The target is the co-chaperonin GroES from Parachlamydiaceae.

Target sequence: MTAKTKIRPLGDRVVVQRAKAATSKGGILLPDSAQEKPREGHVIAAGPGKLSENGQLEPISVKIGDRILFGAYAGTEVKDNEEDYLILSESDILGILS

Starting nanobody, numbered sequentially rather than by an antibody scheme: EVQLLESGGGEVQPGGSLRLSCAASGFTLSDYHMSWYRQAPGKQREWVSIIYHTGWTRYAESVKGRFTISRDNAKNTLYLQMSSLRAEDTAVYYCARTDPYYVGYIDEDSYDYWGQGTLVTVKP

Predicted starting complex, target first:
Amino acid sequence: MTAKTKIRPLGDRVVVQRAKAATSKGGILLPDSAQEKPREGHVIAAGPGKLSENGQLEPISVKIGDRILFGAYAGTEVKDNEEDYLILSESDILGILS
Amino acid sequence: EVQLLESGGGEVQPGGSLRLSCAASGFTLSDYHMSWYRQAPGKQREWVSIIYHTGWTRYAESVKGRFTISRDNAKNTLYLQMSSLRAEDTAVYYCARTDPYYVGYIDEDSYDYWGQGTLVTVKP
């Protein structure tokens, strides 16, 4: 497939370009240290936010261009024209890196 | 008043280099995403490069490895260093600004201000 498709994030979701990983993870697994390190990526698209219980739009805390830290297994991976993107919700994001 | 003023265009031989500047006034350049676009005669405007407010950069595949976007926050100026220029790089080059809180993707609909453009001609 050669056509480029844009995924417009809904709600509190973001589209993230992940730092390239050379491997699928079958890394070292130990009980408490078996978890892979959190991963990094850059936000390339951001949704409008979530409606609160009051019906008011709460914008997400991250901005396009932010570098973020998230869990190794967080989000949904999407391939788009040979590029790997990750769809995360705001709750998947552990922090914004400086 | 927000203004973007491009300069640095000119004629160059294939394989040559040019550095474009985009002087910003009326706002702090580093608070915004800044992009370069170009438009060849008879063609649609196409994206070249972006520097996000965070300093993260991206490039169109056609210019990756040859062009470098940068900024000098003290001079409030955006730059595009172009090298290994080819005939297909001939175009009017524009800088453009997007609010970092823009919802969705950064694309042609996201830019609120554009410069007037500066012409780059790469001789055949």
């Amino acid at each position: 497939m050669t056509a480029k498709t844009k995924i417009r994030p809904l709600g509190d979701r973001v589209v993230v370009q992940r730092a390239k990983a050379a491997t699928s993870k079958g890394g070292i697994l130990l009980p408490d240290s078996a978890q892979e390190k959190p991963r990094e990526g850059h936000v390339i698209a951001a949704g409008p936010g979530k409606l609160s219980e009051n019906g008011q739009l709460e914008p997400i805390s991250v901005k396009i261009g932010d570098r973020i830290l998230f869990g190794a297994y967080a989000g949904t991976e999407v391939k788009d024209n040979e590029e790997d993107y990750l769809i995360l919700s705001e709750s998947d994001i552990l922090g914004i890196l400086s | 008043e927000v203004q973007l003023l491009e300069s640095g265009g000119g004629e160059v031989q294939p394989g040559g280099s040019l550095r474009l500047s985009c002087a910003a006034s009326g706002f702090t350049l580093s608070d915004y995403h800044m992009s370069w676009y170009r438009q060849a005669p008879g063609k649609q405007r196409e994206w070249v490069s972006i520097i996000y407010h965070t300093g993260w950069t991206r490039y169109a595949e056609s210019v990756k490895g040859r062009f470098t976007i940068s900024r000098d926050n003290a001079k409030n100026t955006l730059y595009l260093q172009m090298s290994s220029l080819r005939a297909e790089d001939t175009a009017v080059y524009y800088c453009a600004r997007t609010d970092p809180y823009y919802v969705g993707y950064i694309d042609e609909d996201s830019y609120d201000y554009w410069g007037q453009g500066t012409l780059v001609t790469v001789k055949p």

All structures and outcomes here are computed predictions, not experimental measurements.

In round 1, what does G104N do to the nanobody's CDR3 loop?

Result: The variant ranks far lower, so the starting design stays. Gly104 makes a backbone-to-backbone hydrogen bond with target Ala46, whereas the asparagine variant cannot be placed reliably. Such a close approach may need glycine's small size or flexibility.

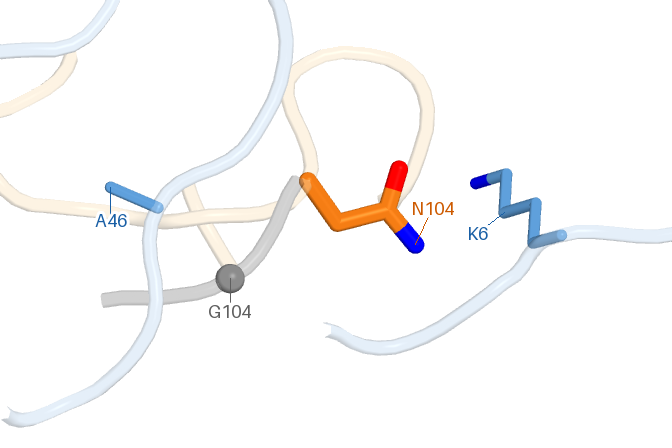
G104N laid onto the earlier pose near target Lys6 and Ala46, with old side chains gray, new ones orange and target residues blue. In every panel, a dashed line is a polar contact in that particular model; the description keeps to bonds found in a majority of the models.

How does Y102V, also in CDR3, fare in round 2?

Result: It gives a better predicted binder and is kept. Tyr102 only grazes target Ile64, while the compact valine packs against it, a hydrophobic match that may explain the gain. Binder Pro100 also meets target Lys63, although Val103 leaves target Gly47 and Asp107 loses its salt bridge to target Lys6.

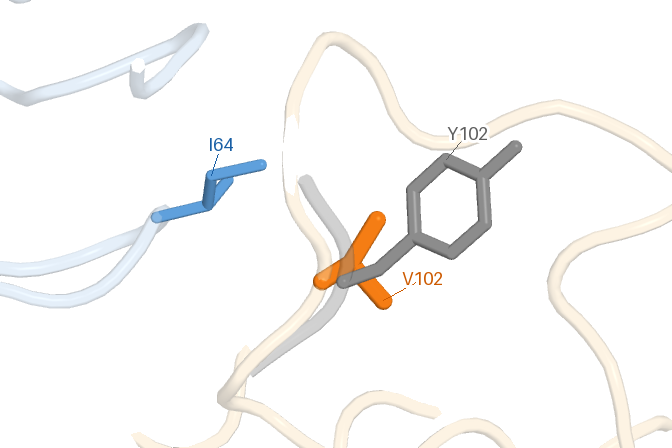
Y102V beside target Ile64.

What happens when round 3 combines H33N in CDR1, T54S in CDR2, and V103T and I106L in CDR3?

Result: The set comes out ahead in the prediction, and all four edits carry forward. Asn33 and Ser54 preserve hydrogen bonds to the target backbone at Ile64 and Gly65, respectively, and Leu106 retains the packing on target Ile64. Thr103 reaches target Gly47 as well as Pro48.

Binder His53 gains a hydrogen bond to the target's Ile64 backbone and rests against its Gly65 and Asp66. Meanwhile, Val102 loses its packing and Tyr105 its bond to the backbone of target Ile7. No single edit can take the credit.

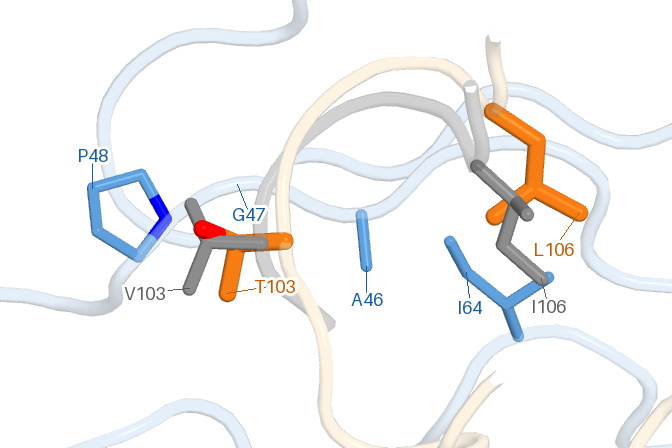
V103T and I106L with target Ala46, Gly47, Pro48 and Ile64.

Where do the CDR3 edits P100Y, Y101L, G104V and Y105V leave the design in round 4?

Result: It ranks far worse, with no dependable pose, and the edits are dropped. In the best design so far, Pro100 and Tyr101 lie against target Lys63, Tyr105 meets target Lys6, and Pro100 and Gly104 bond to the target backbone. Round 1 makes the loss of glycine a suspect, though the other edits may contribute.

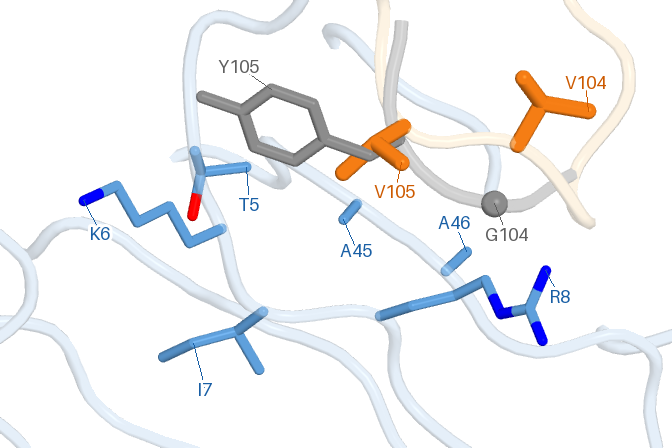
Y105V and G104V near target Lys6, Ile7, Arg8 and Ala46.

In round 5, what comes of W56F, a smaller aromatic ring in CDR2?

Result: The edit is predicted to boost binding and is adopted. Phe56 keeps tryptophan's contacts with target Gln17 and His42 but gives up target Ile44. Binder Arg58 now packs there and hydrogen-bonds to target Tyr85, suggesting that the smaller ring makes room for it. Tyr105 also gains contact with target Arg8.

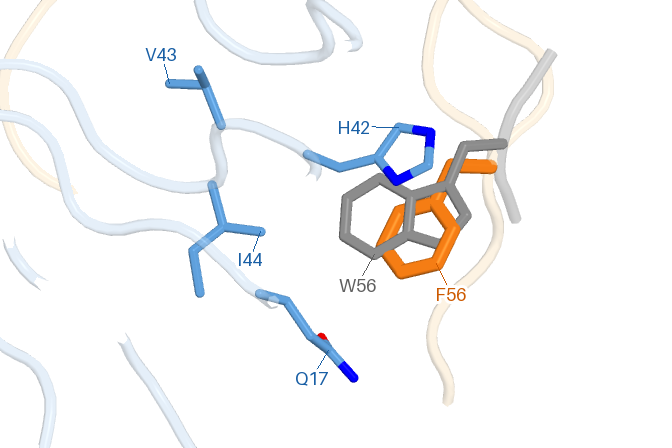
W56F with target Gln17, His42, Val43 and Ile44.

What if round 6 puts a positive charge at that position with F56R?

Result: This is a far poorer predicted binder, so Phe56 stays. No reliable pose emerges. The flexible, charged arginine probably cannot replace a flat ring lying against target Gln17 and His42.

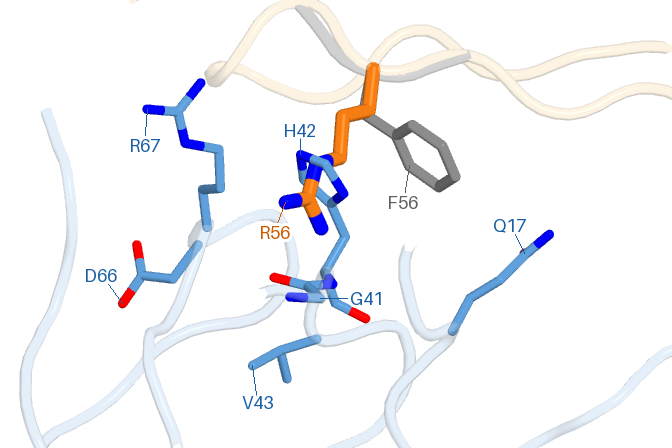
F56R overlaid on the earlier pose near target Gln17, His42, Asp66 and Arg67.

How does round 7 turn out, with N33I, S54T, T103V and E108D spread over all three loops?

Result: The variant falls far behind in the prediction and is set aside. Ile33 touches target Ile64, but its nonpolar side chain cannot make asparagine's hydrogen bond, and His53 loses bonds to target Ile64 and Asp66. Thr54 still bonds to target Gly65, Val103 loses target Gly47, and position 108 has no lasting contact either way. The thinner polar network is a plausible cause, although no edit is isolated.

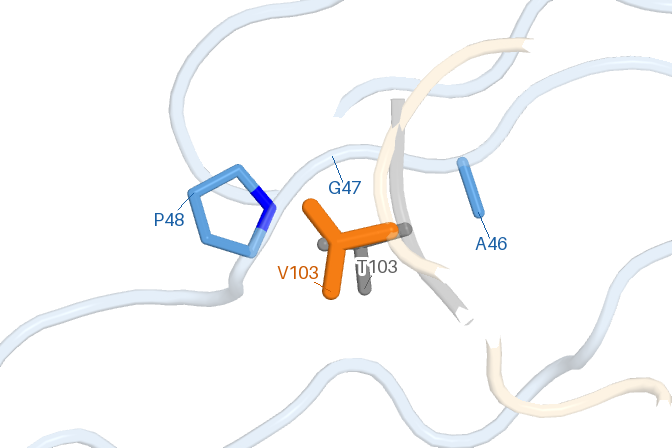
T103V beside target Ala46, Gly47 and Pro48.

What does adding a hydroxyl to the CDR2 ring, F56Y, do in round 8?

Result: The ranking is about level, and Phe56 is retained. Tyr56 still lies against target His42 and exchanges packing on target Gln17 for a hydrogen bond. Either ring appears to suit this patch.

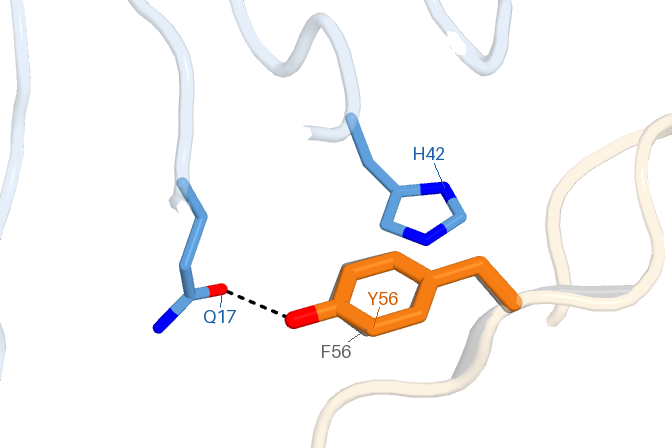
F56Y with target Gln17 and His42.

In round 9, how does CDR3 respond to T103W?

Result: Predicted binding diminishes sharply, so Thr103 remains. Tryptophan covers target Gly47 and Pro48 as threonine does, and Tyr105 even gains contacts with target Ile7 and Ala45. The contacts do not explain this drop.

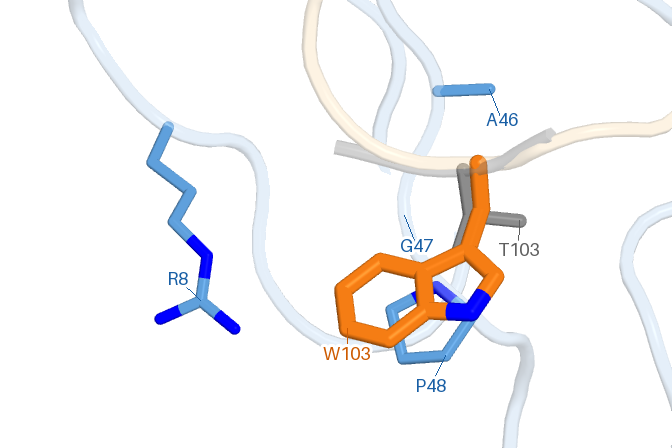
T103W near target Arg8, Ala46, Gly47 and Pro48.

What does the CDR2 edit S54T do by itself in round 10?

Result: It ranks about the same, and Ser54 stays. Both residues hydrogen-bond to the backbone of target Gly65, and threonine's added packing on target Asp66 brings no clear benefit. This edit alone is therefore unlikely to explain round 7.

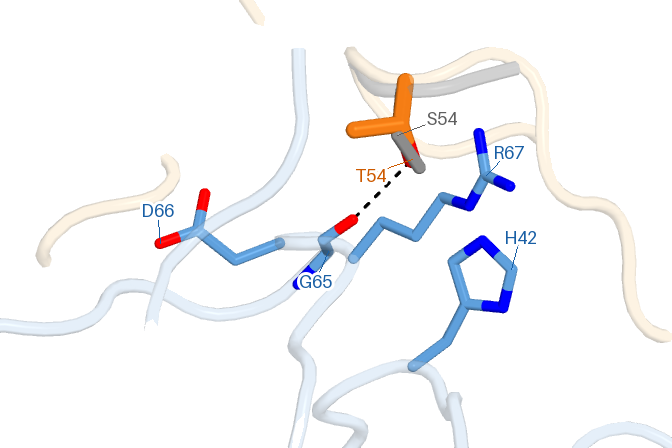
S54T with target His42, Gly65, Asp66 and Arg67.

What follows in round 11 from Y52F in CDR2 plus Y101R, T103V and G104Y in CDR3?

Result: The combination ranks far lower and is discarded, with no trustworthy pose. It alters Tyr52, which lies across target Ile44, Ile64 and Gly65, and replaces the glycine bonded to target Ala46. It also puts a positive charge where Tyr101 meets the target's positive Lys63. Crowding and repulsion are both possible.

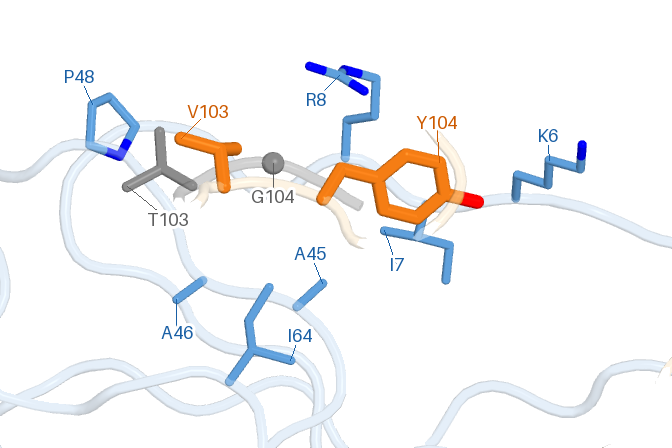
G104Y and T103V near target Lys6, Ala46, Pro48 and Ile64.

In round 12, what is the effect of Y52N, a small polar residue in CDR2?

Result: The variant is a much poorer predicted binder, and Tyr52 is kept. The complex can no longer be modelled with confidence. Asparagine is probably too short and polar to cover target Ile44 and Ile64 as the ring does.

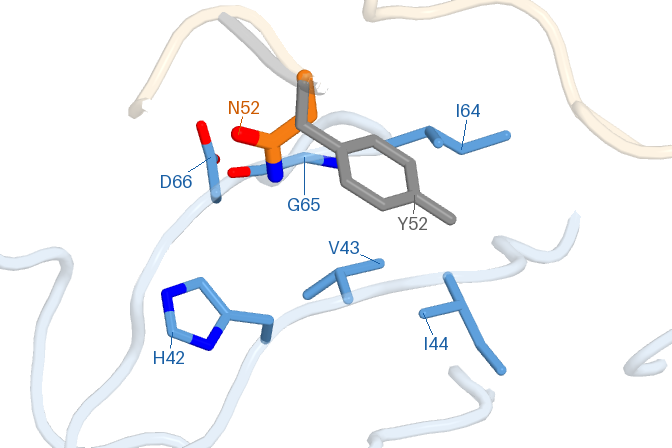
Y52N overlaid on the earlier pose near target Ile44, Ile64 and Gly65.

What about Y52F alone, which removes only the hydroxyl, in round 13?

Result: It ranks lower, though less severely, and is not kept. Phe52 holds target Ile64 and Gly65 but loses Ile44. The pose shifts, with Thr103 leaving target Gly47 and Pro48 for target Ala46 and Ile64. The hydroxyl may help seat the ring, although no hydrogen bond is seen for it.

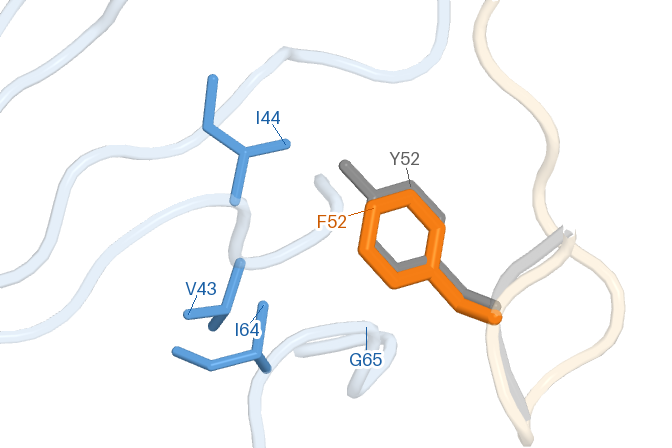
Y52F with target Val43, Ile44, Ile64 and Gly65.

How do Y52G and F56L in CDR2 fare with G104L and Y105F in CDR3 in round 14?

Result: They come out far behind in the prediction, and none is retained. Without a credible pose, the cause is uncertain. The set removes the rings facing target Ile44 and His42, replaces Gly104, and alters the ring against target Lys6 and Arg8.

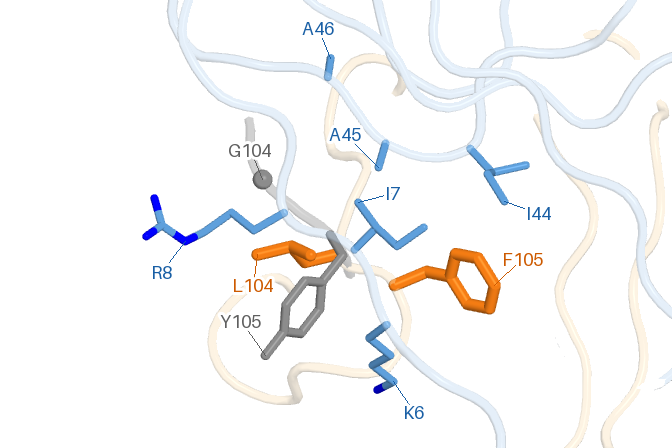
G104L and Y105F laid onto the earlier pose near target Lys6, Arg8, Ile44 and Ala46.

What does round 15 yield with N33V in CDR1 and Y101W, T103W and L106R in CDR3?

Result: The design ranks far worse, has no settled placement, and is dropped. Valine cannot supply Asn33's side-chain hydrogen bond, and arginine brings charge to where Leu106 meets the target's hydrophobic Ile64. Tryptophans add bulk at the positions facing target Lys63 and Pro48. T103W is costly alone, but its share here is unknown.

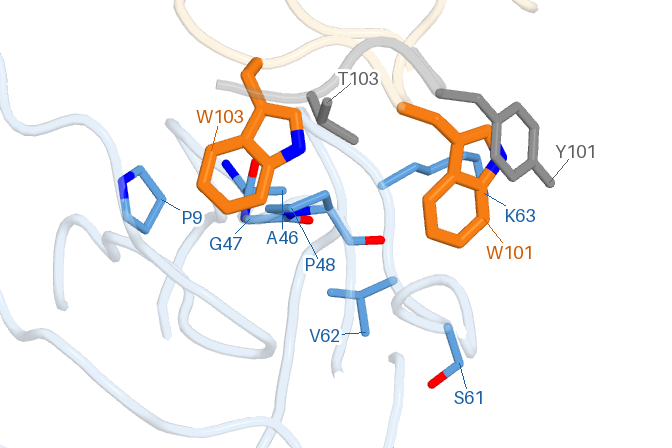
T103W and Y101W overlaid on the earlier pose near target Gly47, Pro48 and Lys63.

In round 16, what happens when Y52F in CDR2 joins P100V, Y101E and T103V in CDR3?

Result: The edits are predicted to diminish binding greatly and are not adopted. Glutamate might be expected to pair with target Lys63, but no reliable pose supports that. Losing the Pro100 and Tyr101 rings against that lysine may add to the cost of Y52F.

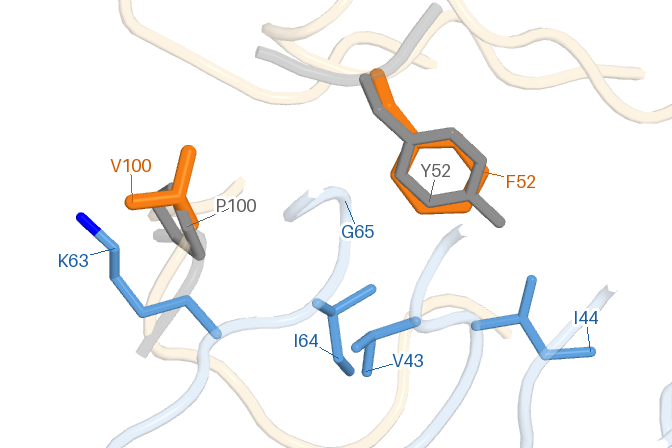
Y52F and P100V with target Ile44, Lys63, Ile64 and Gly65.

The overall best design comes from round 5 and ranks far higher than the start, with a confidently predicted interface. It carries H33N, T54S, W56F, Y102V, V103T and I106L.

Final sequence: EVQLLESGGGEVQPGGSLRLSCAASGFTLSDYNMSWYRQAPGKQREWVSIIYHSGFTRYAESVKGRFTISRDNAKNTLYLQMSSLRAEDTAVYYCARTDPYVTGYLDEDSYDYWGQGTLVTVKP

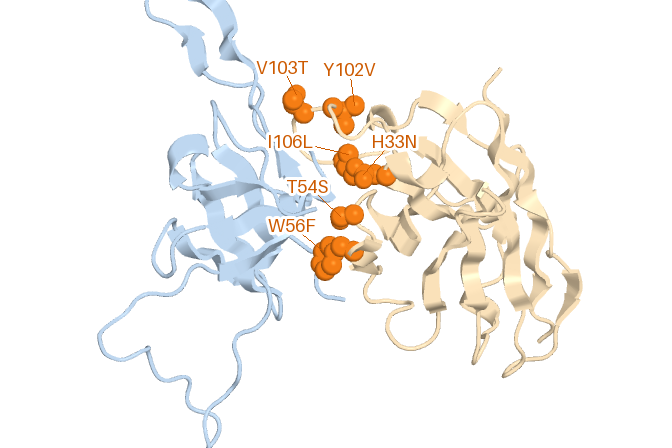
The whole final complex, with the target pale blue, the binder pale orange and side chains that differ from the start as orange spheres.

The predictions favor a binder that hydrogen-bonds to the target's backbone from Ile64 to Asp66, using polar side chains at Asn33, His53 and position 54 (serine or threonine), along with the backbone of Pro100. Around these bonds, they favor Tyr52 across target Ile44 and Ile64, and phenylalanine or tyrosine at position 56 against target Gln17 and His42, with Arg58 alongside.

In CDR3, they favor Gly104 against target Ala46 and the small Thr103 over target Gly47 and Pro48. Pro100 and Tyr101 on target Lys63, Tyr105 on target Lys6 and Arg8, and an aliphatic residue at 106 on target Ile64 complete the core, though none is tested alone. The predictions argue against replacing Gly104 or Tyr52, against arginine at 56 or tryptophan at 103 and, less certainly, against a nonpolar residue at 33.